Client: The target is a DUF732 domain-containing protein from Mycobacterium.

Target sequence: MVVRDQTFVNQLSNIPGLTATDPATAAATGRAICKSLKNGGTRNESVQASVNGNSGFTPAQAAAGVNAAIGVYCPQYPH

Starting nanobody: EVQLVESGGGLVQPGGSLRLSCTASGMTVSSFTAGWYRQAPGNQRELAATITPNGGTRYADSVKGRFTISRDKNTVYLQMNSLKPEDTAVYYCHLWRIDRNFRLSEYWGQGTQVTVSS

Where does the nanobody sit?

Consultant: Against several helices and their neighboring loops. All structures and outcomes here are computed, not measured. Numbering is sequential along each chain, and swaps are always in the binder. The parent is the best design so far.

Client: Arg100 in CDR3 contacts target Thr19, Ser55 and Phe57, and Leu104 contacts target Thr29. Does Arg100 to Lys with Leu104 to Ile strengthen the hold?

Consultant: No, predicted binding stays roughly level, so the parent stays. Both conservative replacements keep the same partners.

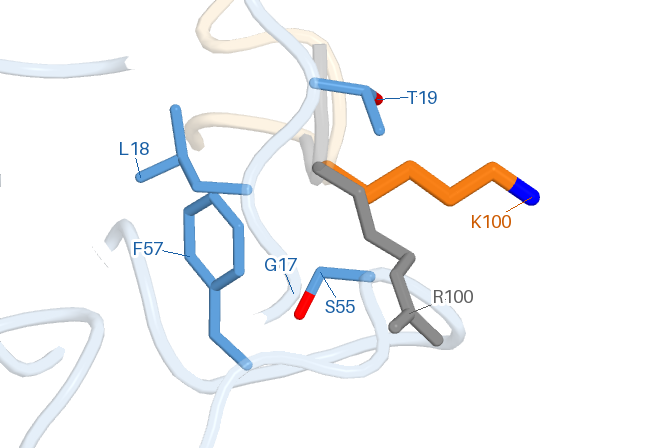
Arg100 to Lys, old side chain gray and new orange, with target Thr19, Ser55 and Phe57 in blue. Here and below, any dashes link polar atoms that lie close in one sampled model; the text counts only contacts that most of the models share.

Client: Arg58 in CDR2 forms a salt bridge with target Glu45. Phe102 in CDR3 nestles among target Phe8, Leu12, Leu18 and Ile33. How does Arg58 to Ala with Phe102 to Leu compare?

Consultant: It is predicted to bind far worse, with no reliable placement. Losing the charge pair, underfilling that hydrophobic pocket, or both could be responsible.

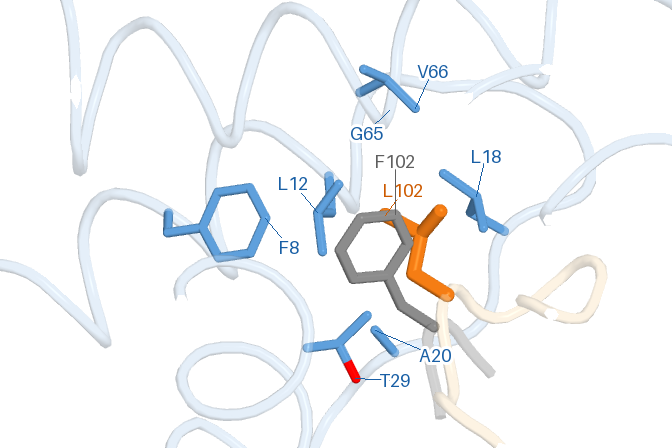
Phe102 to Leu, overlaid on the parent's pose, near target Phe8, Leu12 and Leu18.

Client: Asn101 only grazes target Thr19 and Ala20. Would Asn101 to Lys leave binding unaffected?

Consultant: Essentially yes, by prediction. Lysine grazes the same pair, so this side chain probably contributes little.

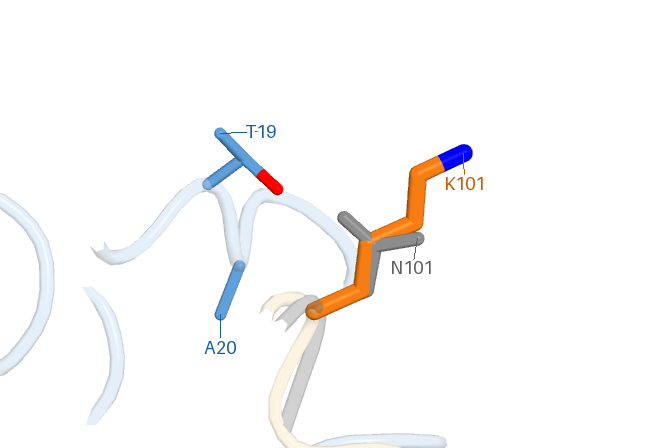
Asn101 to Lys beside target Thr19 and Ala20.

Client: Arg97 brushes target Ala49, Asn52 and Asn54. Does the Arg97 to Tyr variant hold more tightly?

Consultant: Seemingly not; its modelled grip stays similar. Tyrosine also remains at the fringe, and the parent is kept.

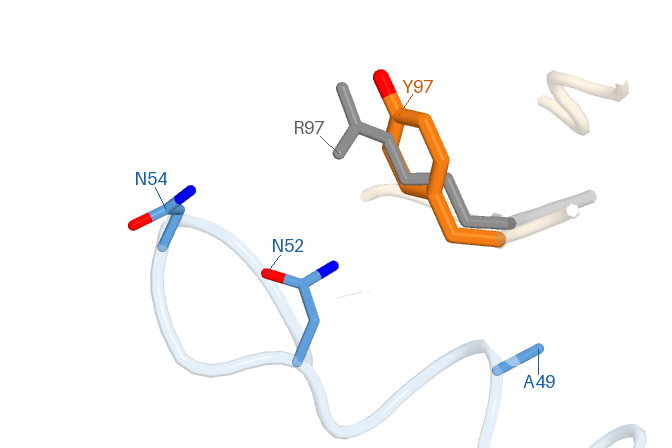
Arg97 to Tyr near target Ala49, Asn52 and Asn54.

Client: Thr33 in CDR1 hydrogen-bonds to the target backbone at Glu45 and Ala49, and Asp99 skims target Phe57. Does binding rise after Thr33 to Tyr, Asp99 to Ile, Arg100 to Pro and Leu104 to Thr?

Consultant: No, predicted binding falls sharply, and the placement is uncertain. Tyrosine may crowd the helix, and proline may disturb backbone pairing with target Thr19, but no swap is isolated.

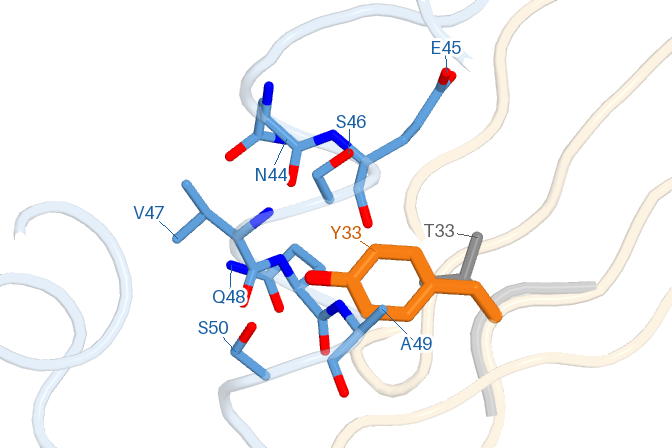
Thr33 to Tyr, overlaid on the parent's pose, near target Glu45, Gln48 and Ala49.

Client: Arg103 rests against target Thr25. How does a variant with Arg103 to Pro and Asp99 to Glu bind?

Consultant: Far more weakly, the prediction says, with no dependable pose. Proline might distort the loop beside the binder's Phe102, though the glutamate could also matter.

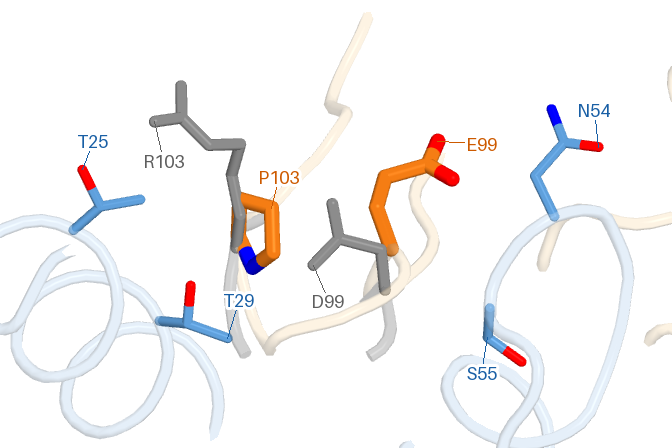
Arg103 to Pro and Asp99 to Glu, with target Thr25, Thr29 and Ser55.

Client: Arg100 pairs its backbone with target Thr19. Does Arg100 to Tyr with Asp99 to Phe strengthen the hold?

Consultant: No, computed binding gets much weaker. Phe99 meets target Asn54, while Tyr100 lies against target Ser55 and Phe57 without arginine's hydrogen bonds. Aromatic contact may be poor compensation for those bonds.

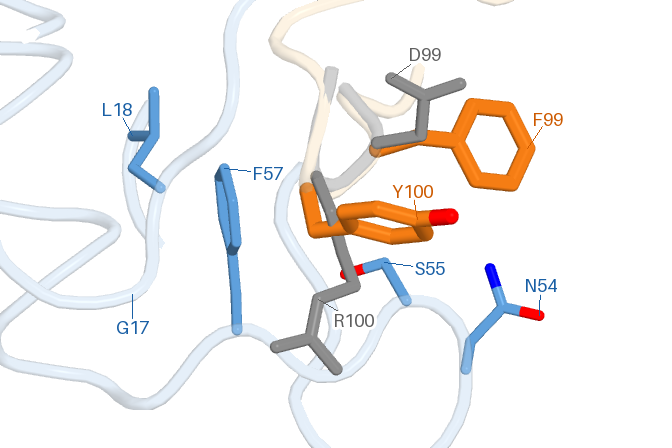
Arg100 to Tyr and Asp99 to Phe, with target Asn54, Ser55 and Phe57.

Client: Ile98 sits against target Thr29, Ile33 and Ser50. Following Ile98 to Tyr, Asp99 to Thr, Phe102 to Leu and Leu104 to Gln, how does the binder compare?

Consultant: It is expected to bind far worse, and cannot be placed reliably. Three hydrophobic contacts change together, plausibly spoiling the loop's fit.

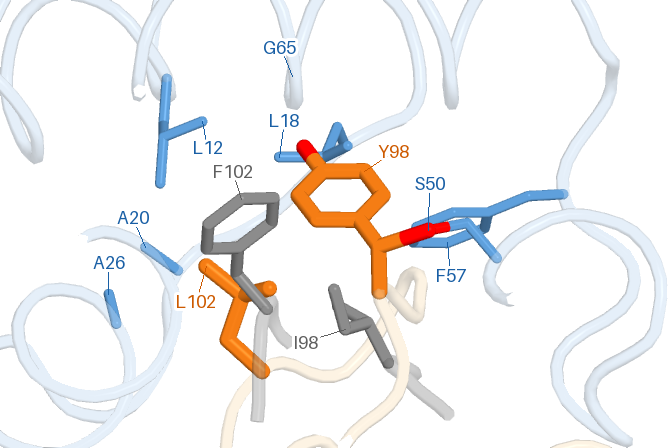
Phe102 to Leu and Ile98 to Tyr, with target Leu12, Leu18 and Ser50.

Client: Thr52 in CDR2 touches target Glu45 and Gln48. Would Thr52 to Val leave binding unaffected?

Consultant: No, predicted binding rises, and this becomes the parent. Valine keeps both contacts, while binder Leu47 gains target Gly40 and binder Phe102 gains target Ala69. A methyl in place of the hydroxyl probably suits the carbon stretches of the glutamate and glutamine.

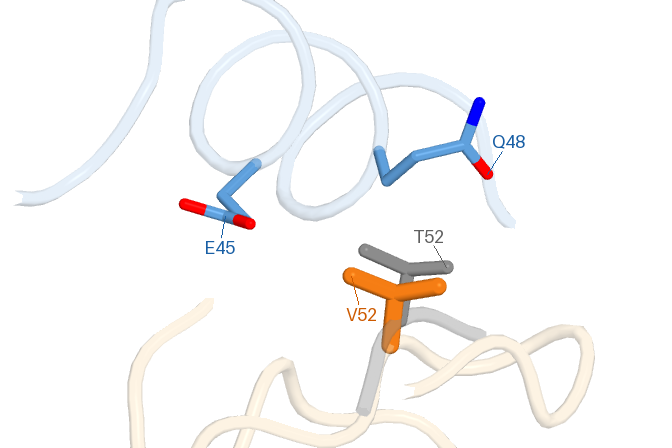
Thr52 to Val beside target Glu45 and Gln48.

Client: Ile98 and Arg100 pair their backbones with target Ala49 and Thr19, respectively. Does Ile98 to Thr with Arg100 to Leu hold more tightly?

Consultant: Seemingly not; the modelled grip loosens greatly, leaving no trustworthy pose. Less hydrophobic bulk at 98 or less polar reach at 100 could explain it.

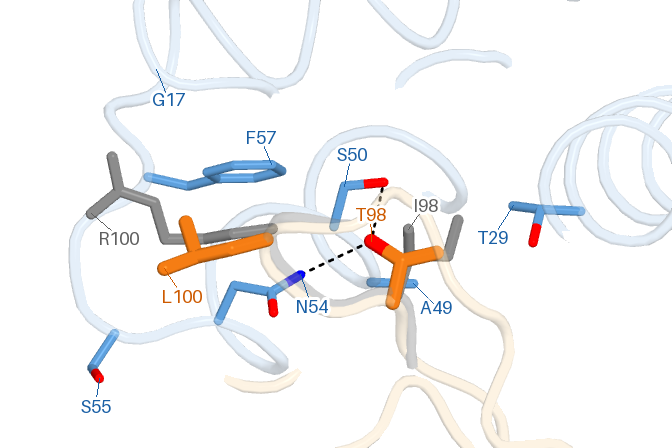
Ile98 to Thr and Arg100 to Leu, with target Thr29, Ser50 and Phe57.

Client: Trp96 in CDR3 spans target Ile33, Ser36, Ser46 and Ala49. Does binding rise after Trp96 to Asn?

Consultant: No, it is predicted to fall. Asparagine only grazes target Ala49 and seems too short to reach across this surface.

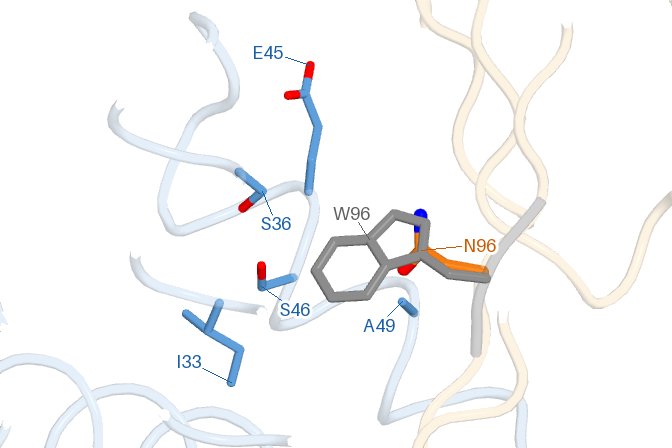
Trp96 to Asn near target Ile33, Ser36, Ser46 and Ala49.

Client: Arg100 lies against target Ser55 and Phe57, and Leu104 against target Thr29. How does Arg100 to Phe with Leu104 to Thr bind?

Consultant: Much more weakly than the parent, by prediction. The pose is too uncertain for contacts to explain why.

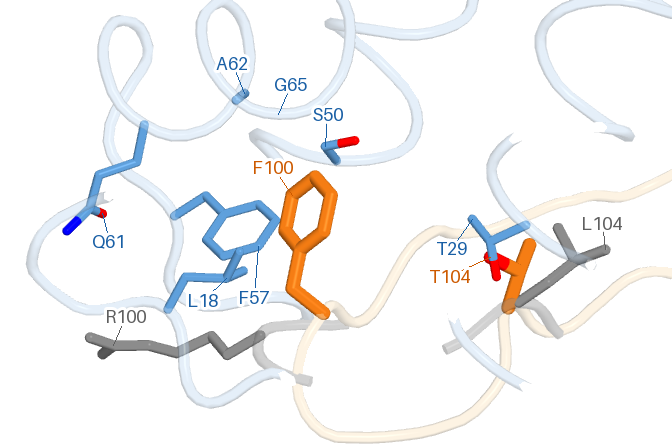
Arg100 to Phe and Leu104 to Thr, overlaid on the parent's pose, near target Leu18, Thr29 and Phe57.

Client: Thr50 touches target Glu45 and Arg103 target Thr25, while binder Arg97 and Asp99 are peripheral. Do Thr50 to Arg, Arg97 to Ser, Asp99 to Ser and Arg103 to Asn strengthen the hold?

Consultant: No, computed binding gets far weaker, without a credible placement. Arginine near glutamate sounds attractive, but it may lack room, or the other swaps may unsettle CDR3.

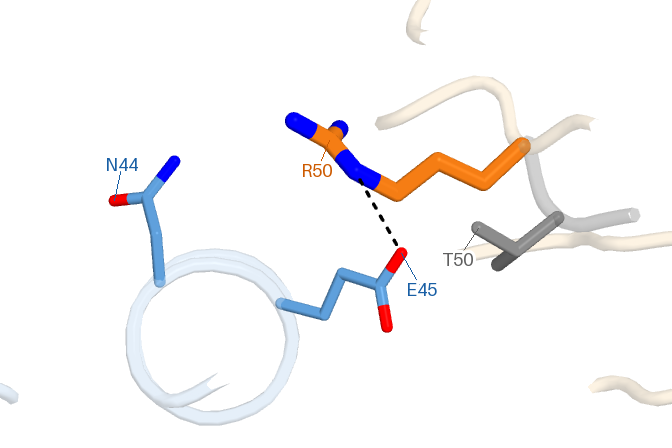
Thr50 to Arg near target Asn44 and Glu45.

Client: Thr33 hydrogen-bonds to the target's helix backbone, and Phe102 fills the hydrophobic pocket. How does Thr33 to Val with Phe102 to Ile compare?

Consultant: It is predicted to bind better, and both swaps carry forward. Val33 lies against target Glu45, Gln48 and Ala49. Ile102 loses target Phe8, Leu12 and Leu18 but gains target Ala20 and Phe57. Valine's fit may outweigh an emptier pocket, though neither swap can be credited alone.

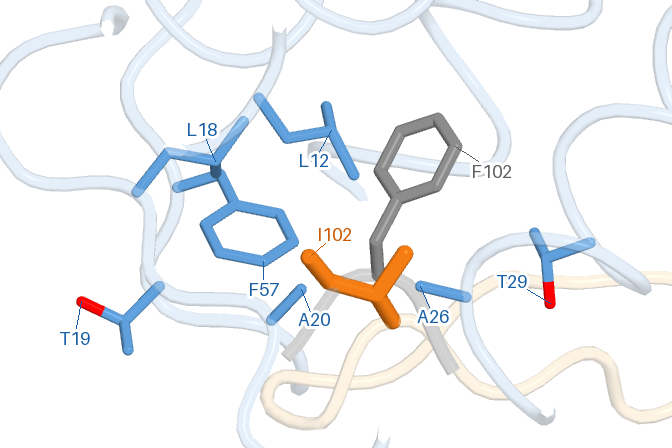
Phe102 to Ile among target Leu18, Ala20, Ala26 and Phe57.

Client: Ala34 has no steady target contact, and Trp96 now touches target Ser36, Ser46 and Ala49. Would Ala34 to Leu with Trp96 to Lys leave binding unaffected?

Consultant: No, predicted binding drops steeply. Leu34 stays off the target, and Lys96 gains a salt bridge to target Glu45 and a hydrogen bond to target Ser46. However, binder Val33, Val52 and Pro53 each lose a contact on that helix, which may cost more.

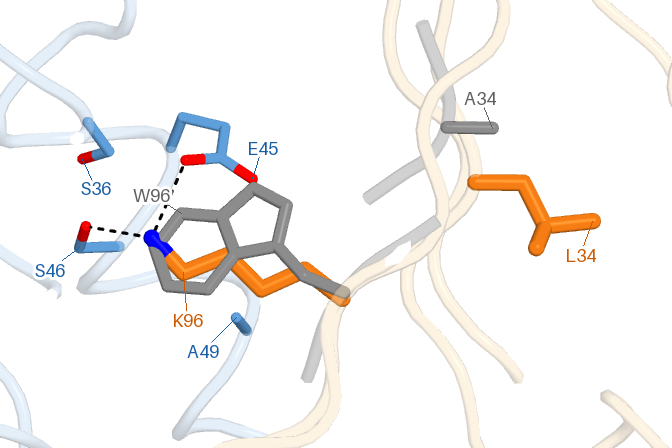
Trp96 to Lys and Ala34 to Leu, with target Glu45, Ser46 and Ala49.

Client: In the parent, Arg58 pairs with target Glu45, and Ile102 touches target Ala20, Ala26, Thr29 and Phe57. Does a variant with Ala34 to Leu, Arg58 to Gln, Trp96 to Lys and Ile102 to Phe hold more tightly?

Consultant: Seemingly yes, by prediction, and it becomes the parent. The pose shifts, Phe102 refills the pocket, and Gln58 merely brushes target Asn44. Binder Lys96 and framework Tyr37 engage target Glu45. Since Leu34 and Lys96 fare badly as a pair, the rescue lies with Gln58, Phe102 or both. Perhaps removing arginine spares lysine a rival for the glutamate.

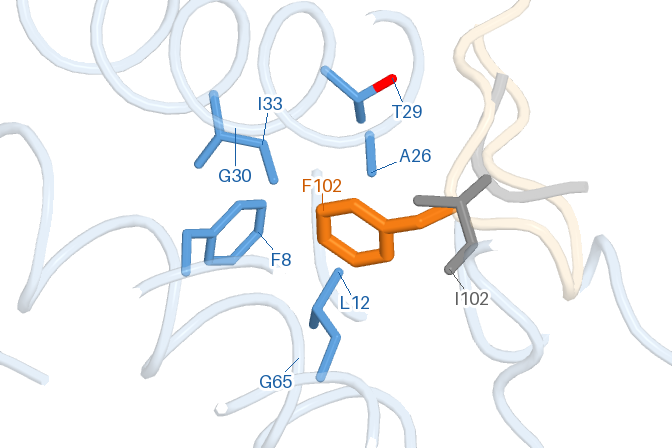
Ile102 to Phe among target Phe8, Leu12, Ala26 and Ile33.

Client: Which design is best overall?

Consultant: That one, predicted to bind far better than the start. It carries Val33, Leu34, Val52, Gln58 and Lys96, with Phe102 restored.

Final sequence: EVQLVESGGGLVQPGGSLRLSCTASGMTVSSFVLGWYRQAPGNQRELAATIVPNGGTQYADSVKGRFTISRDKNTVYLQMNSLKPEDTAVYYCHLKRIDRNFRLSEYWGQGTQVTVSS

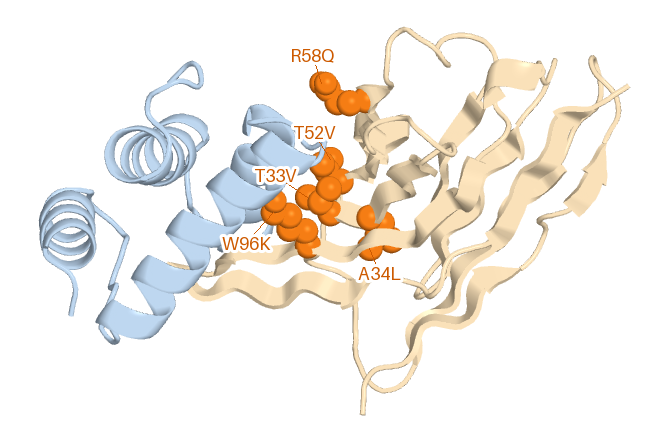
The final complex, target pale blue and binder pale orange, with side chains that differ from the start as orange spheres.

Client: What does this target want from a binder?

Consultant: The predictions favor a hydrophobic CDR3 anchor: Phe102 in the pocket of target Phe8, Leu12 and Leu18, with binder Ile98 and Leu104 against target Thr29. Isoleucine at 102 is workable alongside Val33. At binder position 100, they favor long, positive arginine or lysine, with backbone pairing to target Thr19.

Along the target helix from Glu45 to Ala49, they favor small hydrophobic side chains: valine at binder position 52 and, less certainly, 33. Target Glu45 seems best served by one positive partner, either Arg58 with tryptophan at 96, or Lys96 with its accompanying swaps. Binder positions 97 and 101 tolerate the changes tried.

The predictions disfavor short asparagine at 96. They also warn against CDR3 prolines, aromatics at 100, leucine at 102 and replacing Ile98, though those warnings come only from combined swaps.